Client: My target is a response regulatory domain-containing protein from Hyphomicrobiales: MPRILVVDDEPLISMMVEDWLTELGCEVVGPVRSVADGIEFATAAALDGAILDIRLGDGDSYPLARALLSRGIPFAFATGQGDGGLEADFENQLILMKPFDFASVQDVVGKLLASQVTP

My starting nanobody, numbered sequentially, is: EVQLVESGGGLVQPGGSLRLSCTTSTSKVFIIEMGWYRQAPGKQRELVASITFDGDTNYADSMKGRFTISRDNARNTVFLEMNNLTTEDTAVYYCNAVLVLRRGETYDYWGQGTQVTVSS

Here is the predicted structure of the unmutated complex.
Amino acid sequence: MPRILVVDDEPLISMMVEDWLTELGCEVVGPVRSVADGIEFATAAALDGAILDIRLGDGDSYPLARALLSRGIPFAFATGQGDGGLEADFENQLILMKPFDFASVQDVVGKLLASQVTP
Amino acid sequence: EVQLVESGGGLVQPGGSLRLSCTTSTSKVFIIEMGWYRQAPGKQRELVASITFDGDTNYADSMKGRFTISRDNARNTVFLEMNNLTTEDTAVYYCNAVLVLRRGETYDYWGQGTQVTVSS
């Protein structure tokens, strides 16, 4: 099963995304709600992808995103405001717009996993 | 366990058309690519067409222009429209689904096959 890290500080969103990823046949890593709780997963866990909320209670998720980039692990940002304020290093990352549904999560996950299958 | 259910095969006259479909029996798997292969008596199984999750298609050269592959990601279903059939298209047609298990690891699932017979 593909392993997907989920980082979002809203419990209902985390639970919903976890349920949808499980239905899609993915294994959820976490979910976690902070940079502090997510950093060990982002730097060391076996991962096939990630979905990162941009804004967390302890700051933005960019430290997690940088760790994933350094490991070549694909990820998407979840946001309600589009890509406004994204740092230049992340301009080309996939965006999952809130509020999202099963179909939009399915589409993003498919794109993350397709980048791994195409050597 | 993933099971692939094929339908749409049968007997058709030369110049005729058939539409094959293939659906998974479960939604708890992520299928990154689906496709159709065929095997005629005494021959090796060969690609007919495949389609990725994001819609990129690949056709064997001899099928291009006559066959059309499409996919419904929400239902994990793949379709093959076959037009202008000839007796050389007679074969068992197999559905294939490619799952992503882990980063860099895939696993292929195969249907039991559906017979297509083109005969006058």

How does it sit?

Consultant: Its CDR1 residues F30 and I32 rest on the target's helical surface around L24, G110 and L113, with CDR2's F53 alongside. CDR3 reaches target M1, D48 and V117. All structures and outcomes here are model predictions, and experiments might disagree.

Client: What about S to G at position 27 with F to Y at position 30?

Consultant: S27 grazes target E23 and L24, while F30 lies against L24, V109, G110 and L113 and shares a backbone hydrogen bond with L24. The variant ranks worse, with no reliable pose. Tyrosine's hydroxyl may suit that greasy patch poorly, or glycine may loosen the loop.

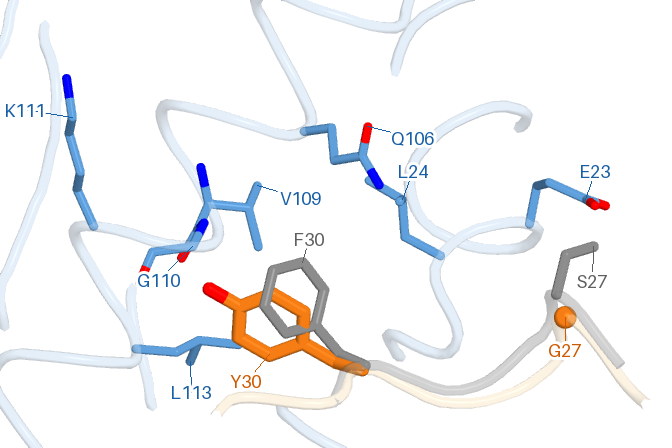
Mutations F30Y and S27G overlaid on the earlier pose, with old side chains gray, new ones orange, and target residues, including L24 and L113, blue. These views use one predicted model apiece and draw its polar contacts as dashes; only those that persist from model to model count as bonds in the text.

Client: And F to T at position 30 with F to Y at position 53?

Consultant: F30 covers that same patch, and F53 touches target Q106, D107 and G110. This is a poorer predicted binder, with uncertain placement. Both mutations add polarity, and either could be responsible.

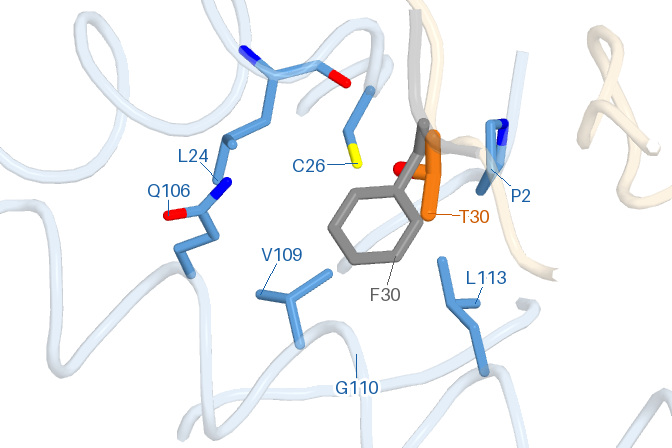
F30T overlaid on the earlier pose, near target L24, V109 and L113.

Client: L to Y at position 101?

Consultant: L101 pairs its backbone with target M1. The mutant ranks lower and has no dependable pose. Tyrosine could make the same bond, so its bulk may be the difficulty.

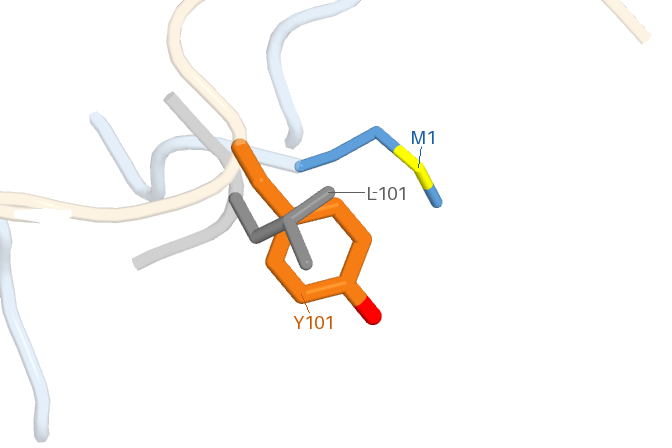
L101Y beside target M1.

Client: Suppose S to G at position 27 accompanies F to L at position 30.

Consultant: Again, S27 skims target E23 and L24, and F30 covers the L24 patch. The pair ranks worse, without a clear pose. Leucine is hydrophobic, so its shape or the glycine may matter.

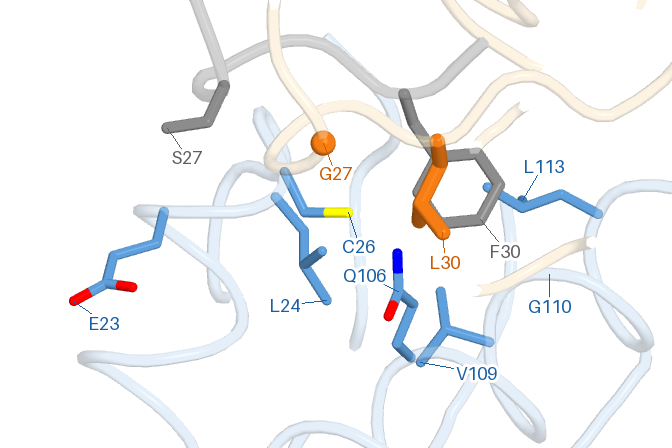
F30L and S27G near target E23, L24 and L113.

Client: F to I at position 30 with T to I at position 57?

Consultant: F30 occupies the L24 patch, while T57 has no lasting target contact. This one ranks better and becomes the incumbent, the best design so far. I30 touches target L24, G110 and L113, though without the backbone bond, and I57 stays off the interface. Binder K28 and R75 gain salt bridges to target E23 and D107, and binder D54 meets K111. A compact, branched residue may seat the loop better, but neither mutation is isolated.

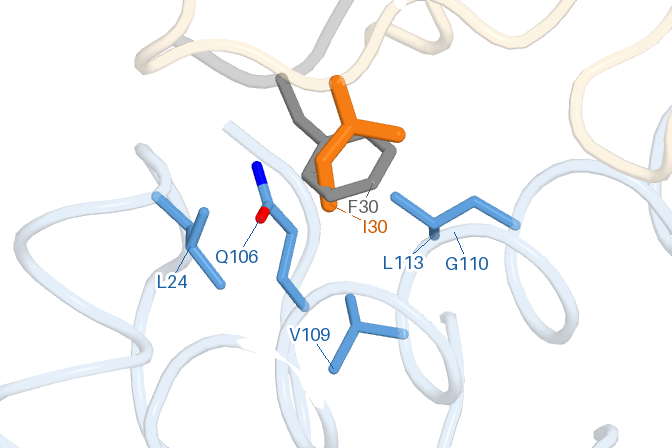
F30I against target L24, G110 and L113.

Client: From there, I to S at position 32 with F to Y at position 53?

Consultant: I32 contacts target L113, A114 and V117, and F53 contacts D107, G110 and K111. The result ranks far lower, with no trustworthy pose. Serine probably sacrifices hydrophobic packing, although tyrosine may contribute.

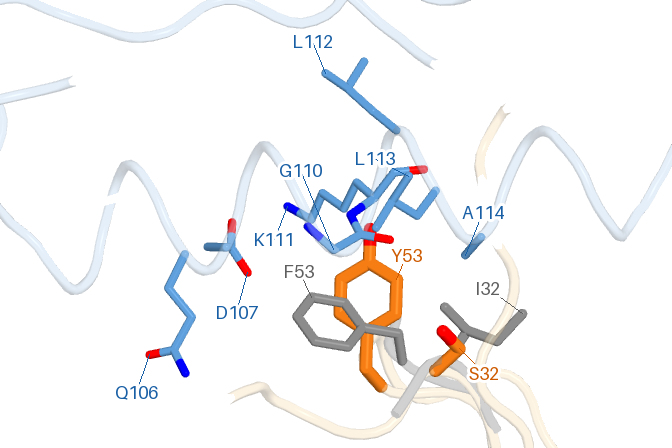
F53Y and I32S overlaid on the earlier pose, near target D107, K111 and L113.

Client: K to L at position 28 with R to P at position 102?

Consultant: K28 forms a salt bridge with target E23. R102 forms one with target E27, touches R3 and hydrogen-bonds to M1's backbone. The variant is expected to be a much weaker binder, and its placement is unresolved. Losing both charges could explain that, as could proline constraining CDR3.

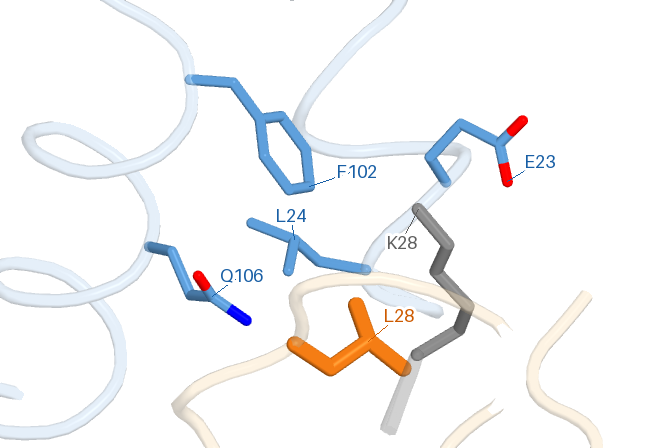
K28L near target E23 and F102.

Client: R to E at position 103?

Consultant: R103 bonds through its backbone to target D48, donates hydrogen bonds to the R71 and G72 backbones, and touches Q116. Glutamate ranks worse, yielding no convincing pose. It cannot replace arginine's donors and may repel D48.

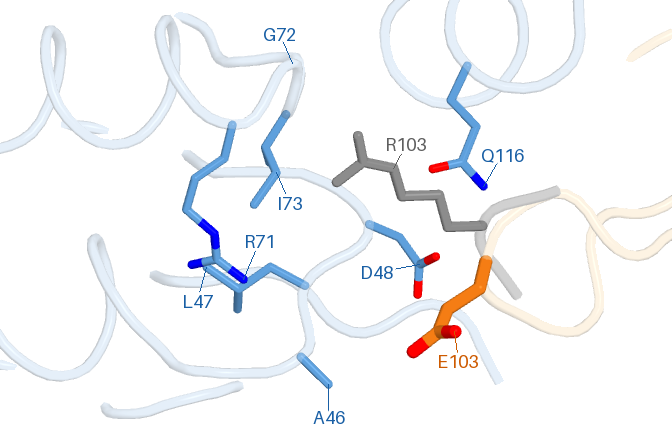
R103E near target D48, R71 and G72.

Client: R to T at position 102, alone?

Consultant: R102 engages target M1, R3 and E27. Threonine makes a far poorer predicted binder, with no settled pose. Arginine's reach and charge plausibly matter here.

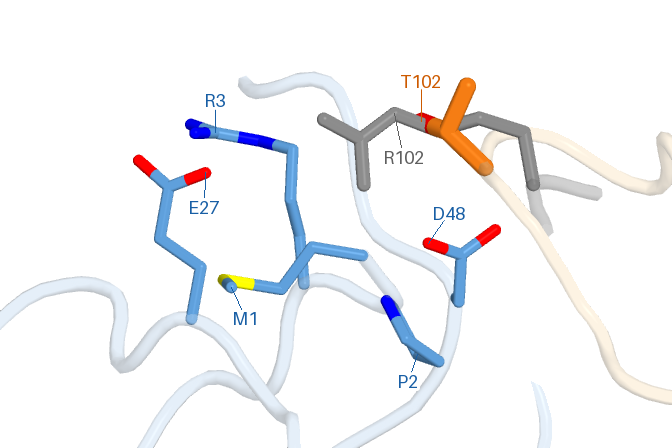
R102T near target M1, R3 and E27.

Client: How about I to V at position 32, L to R at position 99 and L to I at position 101?

Consultant: I32 sits on target L113, A114 and V117, L99 has no steady partner, and L101 bonds to M1's backbone. Together they rank higher and are carried forward. V32 keeps its contacts, R99 hydrogen-bonds to target G25's backbone, and I101 only brushes M1 and P2. Binder I30 gains the L24 backbone bond, while binder R75 and R103 lose their links to D107 and G72. The new bonds may outweigh those losses, but credit belongs to the trio.

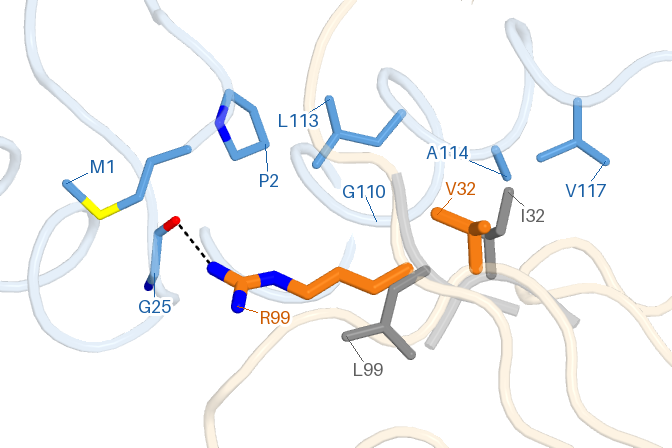
I32V and L99R near target G25, L113 and V117.

Client: V to I at position 29?

Consultant: V29 lightly touches target E23 and L24. Isoleucine ranks better and joins the incumbent. It also grazes target G25, while binder K28 loses its salt bridge. These contacts don't readily explain the gain.

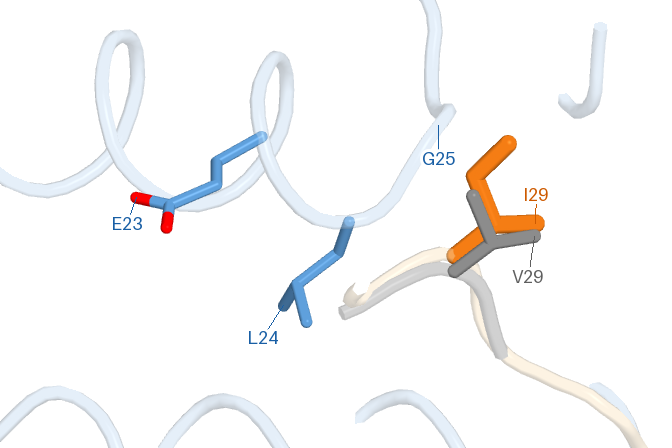
V29I beside target E23, L24 and G25.

Client: R to G at position 99?

Consultant: R99 hydrogen-bonds to target G25's backbone. With glycine, the design ranks far worse. That bond disappears, along with binder I30's bond to L24 and V100's contact with L113. New contacts from binder S27, K28 and I30 to target Q106, E23 and V109 don't compensate, suggesting that arginine helps position both loops.

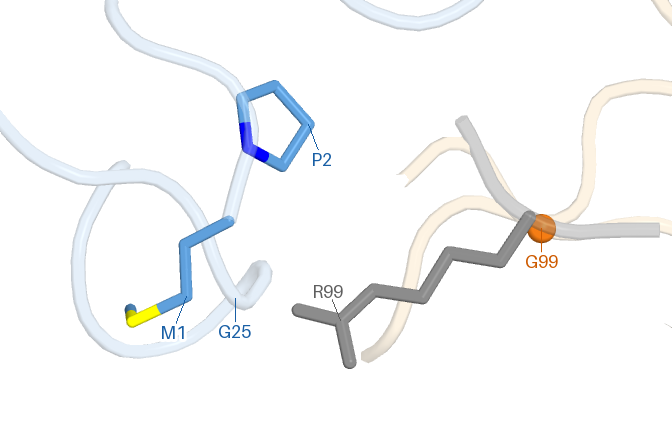
R99G near target P2 and G25.

Client: K to L at position 28, I to F at position 30 and R to S at position 102?

Consultant: K28 touches target E23 and F102. I30 bonds to L24 and contacts Q106, G110 and L113, while R102 merely sits near the like-charged target R3. The combination ranks much lower, without a credible pose. Replacing R102 hurt before, but the causes here are inseparable.

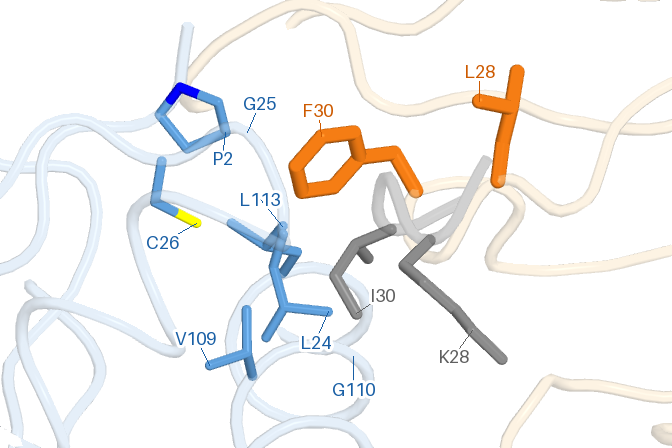
I30F and K28L, with target L24, G110 and L113.

Client: V to L at position 100?

Consultant: V100 rests on target L113. Leucine gives a better predicted binder and is kept. It retains L113 and adds target Q116, probably through its longer reach.

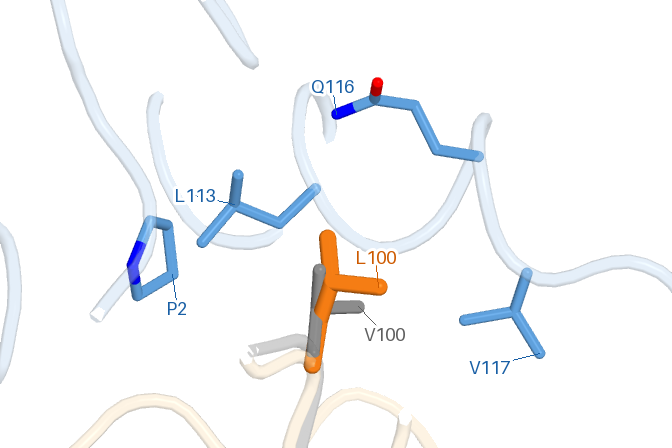
V100L beside target L113 and Q116.

Client: E to L at position 33 with D to I at position 54?

Consultant: E33 has no stable target contact, and D54 skims target K111 and A114. The pair ranks higher, becoming the incumbent. I54 lies against target K111, A114 and S115. L33 meets target P119, as do binder T52, D56 and N58, though L100 loses Q116. Exchanging two acids for hydrophobic residues seems to extend the interface along the target's tail.

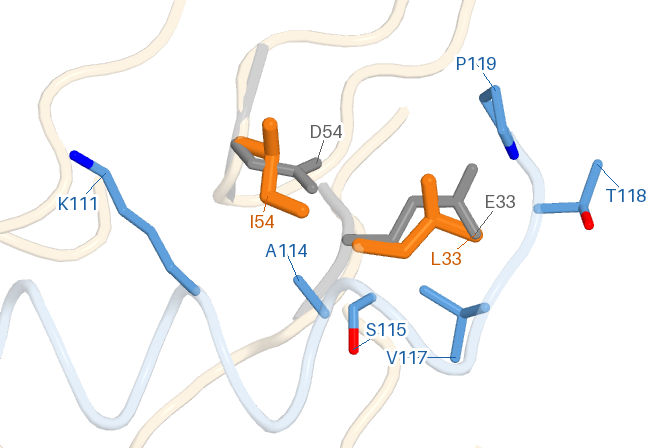
D54I and E33L near target K111, A114 and P119.

Client: K to G at position 28 with R to N at position 103?

Consultant: K28 touches target F102 and again bridges to E23. R103 contacts target D48 and bonds to R71's backbone. This is expected to be a weaker binder. G28 only grazes target E23, L24 and Q106, and N103 keeps just the backbone bond to D48. Binder I30 gains Q106 and I101 bonds to M1, apparently too little to replace two long, positive side chains.

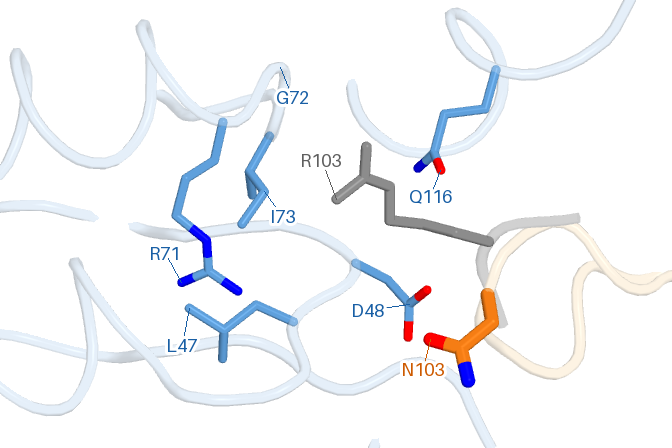
R103N near target D48 and R71.

Client: Which design is best overall?

Consultant: The incumbent carrying I29, I30, V32, L33, I54, I57, R99, L100 and I101. It ranks far better than the start, with a confidently predicted interface: EVQLVESGGGLVQPGGSLRLSCTTSTSKIIIVLMGWYRQAPGKQRELVASITFIGDINYADSMKGRFTISRDNARNTVFLEMNNLTTEDTAVYYCNAVRLIRRGETYDYWGQGTQVTVSS

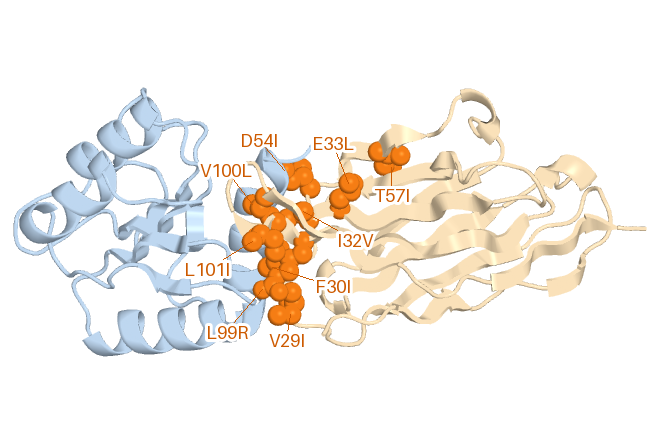
The final complex, with the target pale blue, the binder pale orange and side chains differing from the start as orange spheres.

Client: What does this target want?

Consultant: The predictions favor branched hydrophobic residues at binder positions 30, 32 and 100, covering target L24, G110, L113, A114 and V117. Binder F53 sits over target G110, with hydrophobic residues at 33 and 54 extending coverage toward P119. Around that core, they favor binder K28 facing target E23, R99 reaching G25, and R103 beside D48 and R71. Keep binder R102 too, although it has no steady final contact.

Avoid tyrosine at binder position 101, glycine at 99, threonine at 102 and glutamate at 103. Glycine at 27, hydroxyl-bearing residues at 30, 32 or 53, and replacements for K28 also look unfavorable, though those appear only in combined mutations.